# Tuning a minibinder against a winged helix-turn-helix protein

The target is a winged helix-turn-helix protein from Chishuiella changwenlii, possibly a single domain of a longer chain. The binding site lies on its helices, where aromatic and other nonpolar side chains mix with charged ones.

Target sequence: MHFTATFKEKAIQEMCLRAGYPNVSAYASKIGAKEFARKREKFYEEFYTEENEKYKISNSSETVIKYKDLPEKLELIFQYLTENPESRIYKVEDLFSFSRSYLNIISKLGYIKNNGTKYNPLFTVNRNNKSTSEIIAEVRNYAKINQRRNRLNEAKRIDNGE

Starting binder, 64 residues in three helices: SKELEEMAEEILEFIKKNAKDKEEAERAIRFFEKRSEEYKNDPDELFLQHVLMMMLAMDKFLGR

Predicted complex (target, then binder):
Amino acid sequence: MHFTATFKEKAIQEMCLRAGYPNVSAYASKIGAKEFARKREKFYEEFYTEENEKYKISNSSETVIKYKDLPEKLELIFQYLTENPESRIYKVEDLFSFSRSYLNIISKLGYIKNNGTKYNPLFTVNRNNKSTSEIIAEVRNYAKINQRRNRLNEAKRIDNGE
Amino acid sequence: SKELEEMAEEILEFIKKNAKDKEEAERAIRFFEKRSEEYKNDPDELFLQHVLMMMLAMDKFLGR
């Protein structure tokens, strides 16, 4: 903690030095201080917006595009996790372009189980004699129920005097 | 470029070492990797993305 500000400045300064600038202020001045600030603000905004917007569902357009591939992708994901049970979930997201929220729901429904730890996973797959199309239908229904529940809980918190 | 690849490795290692948990680290890394791919053909903008990603990571993971 005591060296946090100094470490920040040194690490950023080293990156700027690689581009020929003595520090971030000199780099920002070369770009234009207002332009640098605008780009930094947009970058931060996009970072935090992405975490919120991956659950912003446009069921008709976004779901339809992903849905054409979802049962096929899930079949491949189940095969991958069976063959690679120590794989991290983000690798599954990247390799198959598959929604993390759906993977979480698939796990909550019991179709994949992490028998390891958060950082050292050990997955098993139990399809429970269902097709991947049936599983995707359950995931969608679960997601709808969660969205309704979240709205109700938010209204209760506001009414209870947060 | 080789320098940008070295910067990317430093950013990834910083995030992995300082994030609260593995899921938080992986979300930040995914964002950075997507931004890097988006700007891979614009070296000046790609360099800026690396600087901004390191600034954000330090603000997010060291500033609490």

Every structure here, and every rise, fall or standstill in affinity, is estimated by computation rather than measured. Each step mutates the current lead, the best design so far, and is compared with it.

## Step 1: E26->R + R30->E + L48->A + L56->F

Predicted affinity decreases. In helix 3, the smaller A48 gives up target F36 and K39 and only grazes Y27, while F56 adds target Y48. In helix 2, E30 loses a salt bridge to target E93, and R26 makes no lasting contact. The binder also shifts, so no single cause stands out.

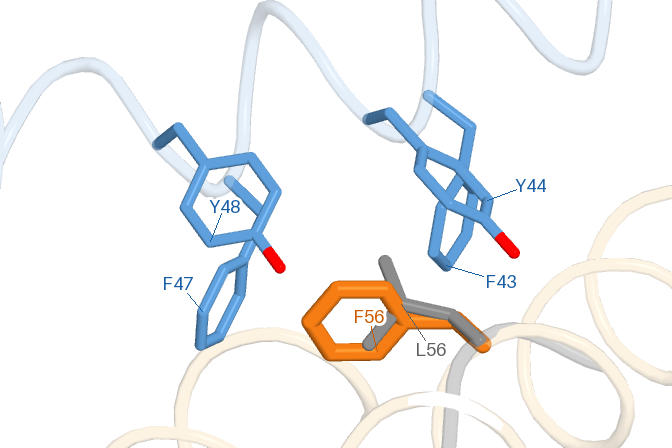
L56->F beside target F43, Y44, F47 and Y48, with the old side chain gray, the new one orange and target residues blue. Each close-up shows one of several predicted models, with close polar atoms joined by dashes; the discussion ignores those that don't recur across predictions.

## Step 2: L48->I

This swap lowers predicted affinity. Isoleucine keeps target Y27 and K39 but misses F36. It is as large as leucine but branches nearer the backbone, which suggests that shape matters here.

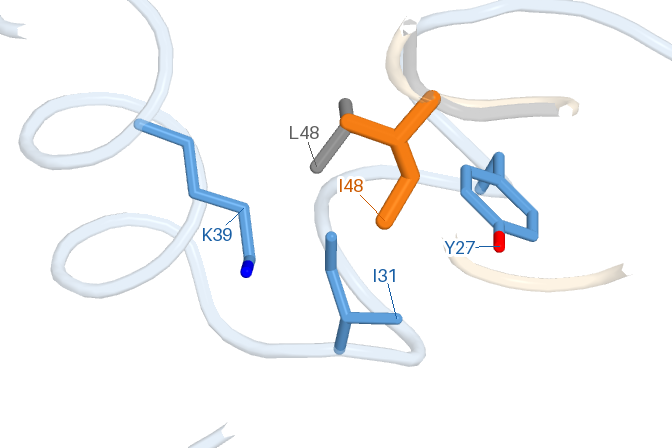
L48->I with target Y27, I31 and K39.

## Step 3: L48->S

Predicted affinity decreases with serine too. It forms a hydrogen bond to target Y27 but abandons leucine's packing on Y27, F36 and K39. The polar contact apparently cannot replace that nonpolar coverage.

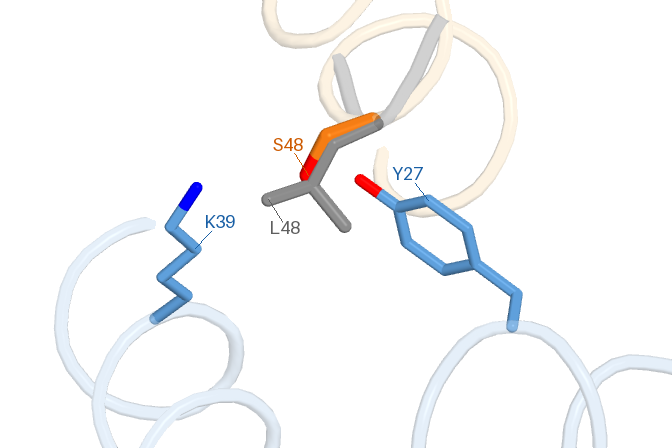
L48->S with target Y27 and K39.

## Step 4: K22->A + E23->W + R35->L + M55->Q

The result is a large decrease in predicted affinity. In helix 3, the polar Q55 keeps target I12 and a backbone hydrogen bond to Y44 but loses V24, F36 and R40. In helix 2, L35 still rests on target F43 but cannot form arginine's salt bridge to E46. Positions 22 and 23 make no lasting contact, and the binder moves. Either loss could contribute.

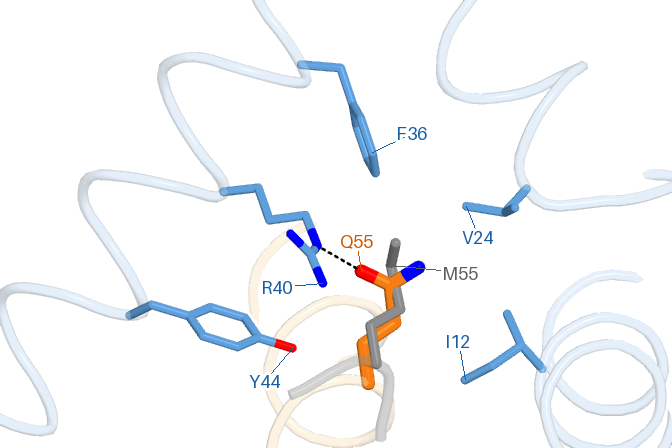
M55->Q among target I12, V24, F36, R40 and Y44.

## Step 5: R27->F

Predicted affinity increases, and this variant becomes the current lead. The helix 2 arginine had a salt bridge to target E51, whereas phenylalanine lies against target F47, E50, E51 and K54. Charged side chains have nonpolar carbon stems, and covering these along with an aromatic neighbor seems worth more than the ion pair.

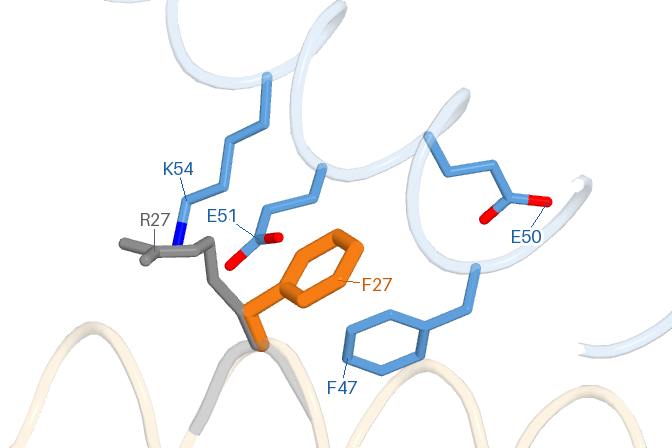
R27->F with target F47, E50, E51 and K54.

## Step 6: F27->E

Glutamate brings a decrease in predicted affinity. It hydrogen-bonds to target Y55 but loses F47, E50 and K54, and puts a negative charge beside target E51. Lost packing and repulsion probably outweigh the new bond.

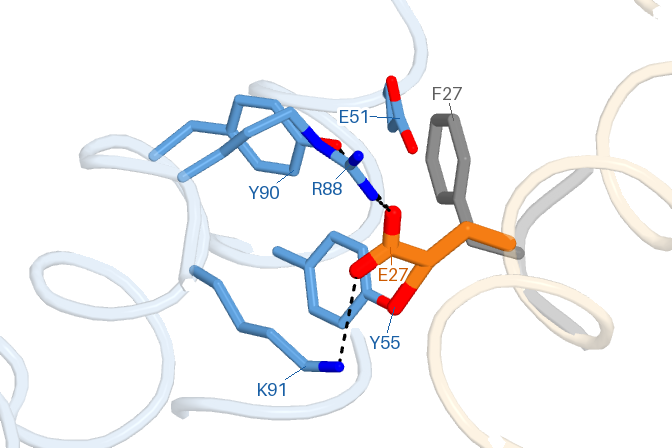
F27->E with target E51, Y55, R88, Y90 and K91.

## Step 7: M7->L + A8->K + D21->N + F27->E

Predicted affinity falls. In helix 1, L7 touches target M15 as methionine did, while K8 and the loop residue N21 have no stable partner. E27 retains target K54 but again sits near the like-charged E51. Given step 6, it is the likeliest cause.

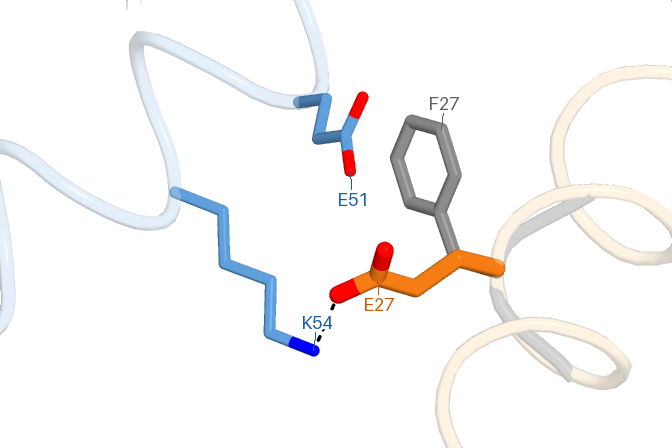
F27->E between target E51 and K54.

## Step 8: E5->G + E9->W + E23->Y + R35->Y

Predicted affinity decreases sharply, and the binder cannot be placed reliably, so its new contacts are unknown. In the lead, E5 and E9 are not engaged, E23 brushes target K54 and Y55, and R35 holds target F43 and E46. Tyrosine cannot keep the salt bridge to E46, and glycine may destabilize helix 1, but neither explanation is tested alone.

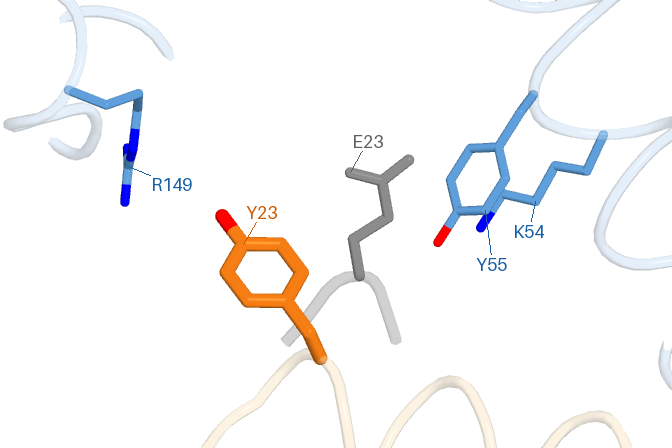
E23->Y laid onto the lead's pose, near target K54, Y55 and R149.

## Step 9: E5->Y + I29->L + L48->I + M55->I

These mutations decrease predicted affinity steeply and leave no trustworthy binding pose. Binder positions 5 and 29 had no lasting target contact, and L48->I was already unfavorable alone. M55 had reached target I12, F36 and R40, which the shorter, stiffer isoleucine may struggle to do.

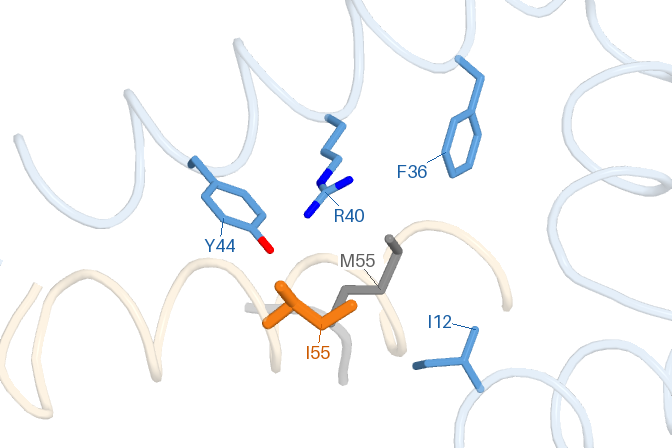
M55->I laid onto the lead's pose, among target I12, F36, R40 and Y44.

## Step 10: E9->R + I11->Y + M55->A + K60->S

Predicted affinity takes a large fall, with the binder's placement again uncertain. Alanine removes most of the M55 side chain. Serine removes a helix 3 lysine that rested on target F47 and paired with E51. Tyrosine adds bulk where I11 met target M15, while position 9 had no partner. The costs cannot be separated.

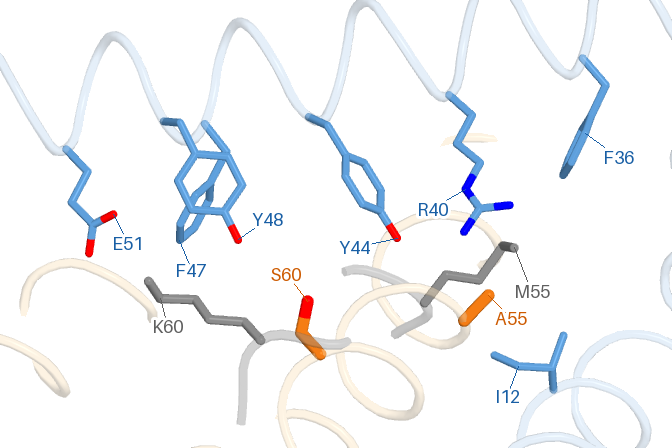
M55->A + K60->S laid onto the lead's pose, with target I12, F36, R40, Y44, F47, Y48 and E51.

## Step 11: E6->S

Predicted affinity is essentially unchanged, and the lead keeps E6. Both side chains only skim target R18, so this helix 1 position seems to contribute little in this design.

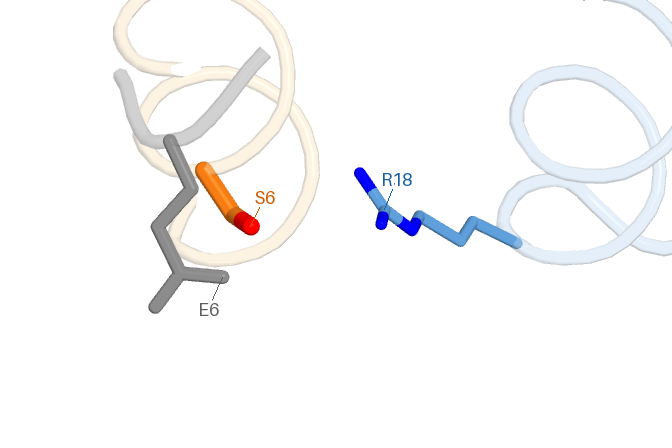
E6->S next to target R18.

## Step 12: F31->M + E33->Q + E45->Q + F47->V

Here predicted affinity decreases. In helix 2, M31 keeps target F47 and E50 but lets go of F43 and E46, and Q33 stays unengaged. In helix 3, neutral Q45 loses the salt bridge to target K39, and V47 keeps target Y27 but not M15 or A19. The decline plausibly reflects these combined losses.

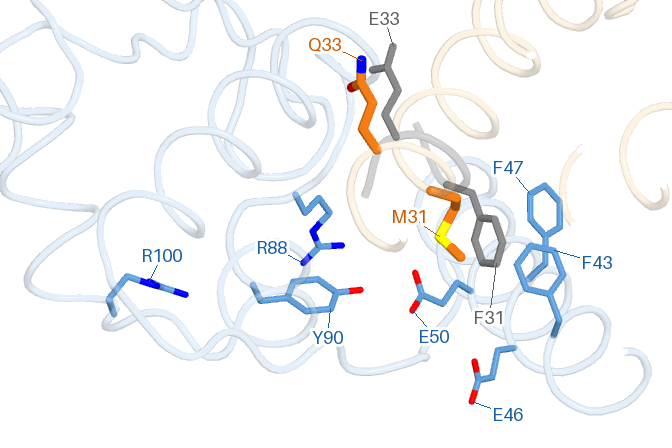
F31->M + E33->Q with target F43, E46, F47, E50, R88, Y90 and R100.

## Step 13: M7->F + E33->R + F47->L + L48->A

The variant shows a decrease in predicted affinity. Binder L47 and A48 both touch only target Y27, giving up M15 and A19, and F36 and K39, respectively. Binder F7 trades target M15 for a glancing contact with C16, R33 finds no partner, and the pose changes. Thinner packing at the start of helix 3 is a likely contributor.

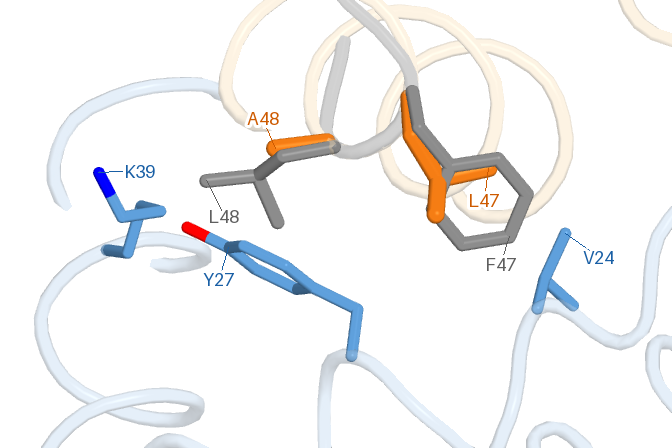
F47->L + L48->A with target V24, Y27 and K39.

## Step 14: D59->K

This single mutation causes a large decrease in predicted affinity, and no dependable pose emerges. The helix 3 aspartate had salt bridges to target K8 and R40 and a hydrogen bond to Y44. A positive charge in its place would forfeit those bridges and probably repel both basic residues.

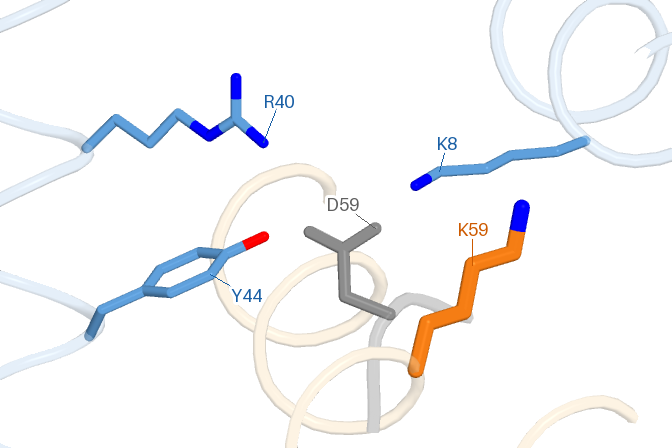
D59->K laid onto the lead's pose, with target K8, R40 and Y44.

## Step 15: E3->M + M7->I + K60->Y + F61->L

Predicted affinity increases, and all four mutations pass into the current lead. Y60 keeps target F47, adds Y48, and replaces the salt bridge to E51 with packing and a hydrogen bond, suiting a patch that is both aromatic and polar. In helix 1, M3 newly covers target R18 and A19, and E6 now pairs with R18. Binder I7 only grazes target M15 and R18, and L61 has no lasting contact. Y60 and M3 are plausible contributors, but neither is isolated.

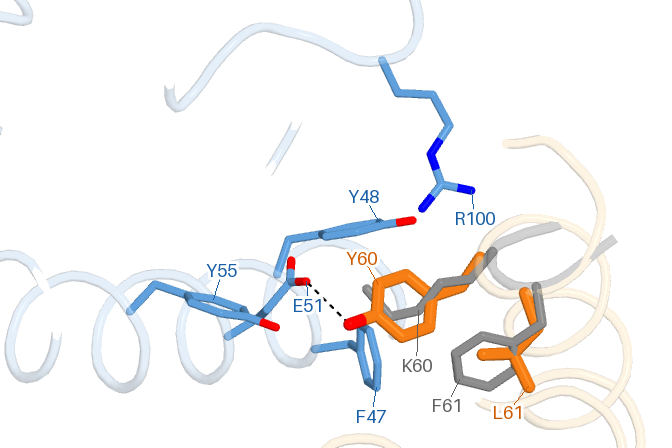
K60->Y + F61->L with target F47, Y48, E51, Y55 and R100.

## Step 16: F27->E + L48->A + Q49->F + L56->F

Predicted affinity drops a long way. E27 forms salt bridges to target K54 and R148, but loses the ring's packing and remains near target E51. A48 keeps only target K39. F49 and F56 pack on the same target aromatics as before, though F56 loses a backbone hydrogen bond to Y44, and the binder is displaced. The new salt bridges evidently do not compensate.

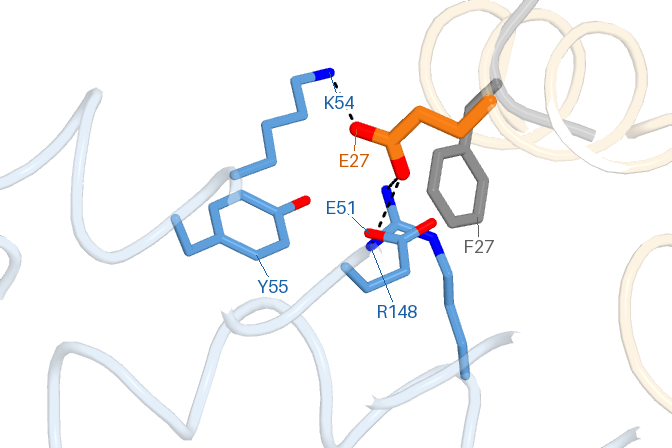
F27->E with target E51, K54, Y55 and R148.

## Step 17: E10->Q + M58->D + Y60->Q + R64->K

The decrease in predicted affinity is large. Q10 loses the salt bridge to target R18. In helix 3, D58 keeps target K8 but leaves the nonpolar F7 and A11, and Q60 keeps target Y48 but loses F47 and E51. K64 stays unengaged and the pose moves. The losses probably add up.

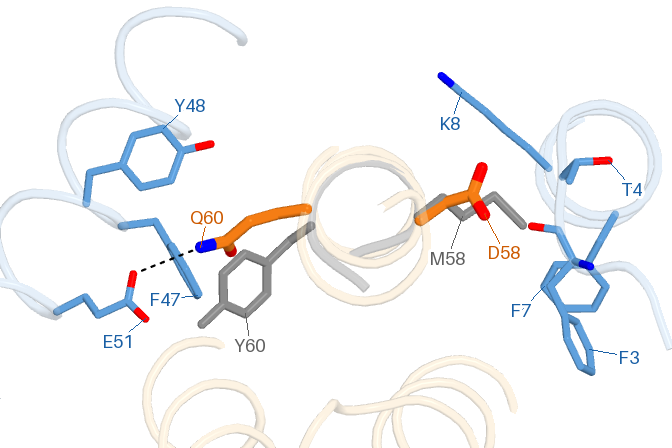
Y60->Q + M58->D with target F3, T4, F7, K8, F47, Y48 and E51.

## What this target wants

The best design comes from step 15 and carries E3->M + M7->I + R27->F + K60->Y + F61->L. Its predicted affinity is far above the starting binder's, and its interface is modelled with confidence.

Final binder: SKMLEEIAEEILEFIKKNAKDKEEAEFAIRFFEKRSEEYKNDPDELFLQHVLMMMLAMDYLLGR

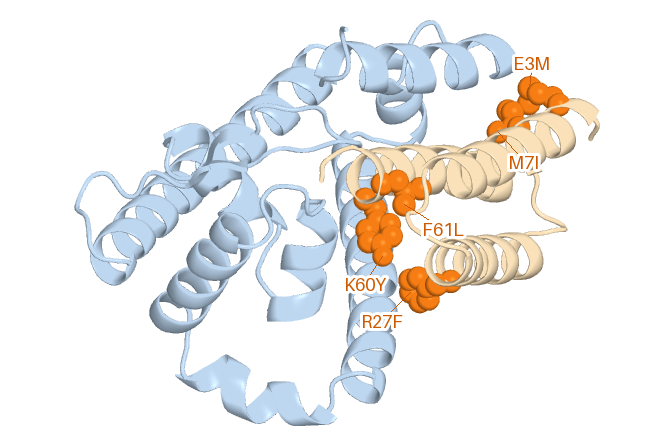
The final complex, with the target pale blue, the binder pale orange and side chains that differ from the start as orange spheres.

The predictions favor a largely nonpolar helix 3, with binder L52, M54, M55, L56 and M58 spread over target F7, I12, M15, F36, F43 and Y44. Single mutations give the clearest preferences: leucine at binder position 48 against target Y27, F36 and K39, phenylalanine at 27 against target F47 and the stems of E50, E51 and K54, and aspartate over lysine at 59, near target K8 and Y44.

Combined mutations suggest, less firmly, keeping aromatics at binder positions 31, 47 and 60 and methionines at 3, 55 and 58. They also point to keeping the salt bridges from binder E10, R35 and E45 to target R18, E46 and K39.

The predictions argue against a positive charge at binder position 59, glutamate at 27, and a smaller or differently branched side chain at 48. At both 27 and 48, variants that trade broad packing for a new polar contact come out behind.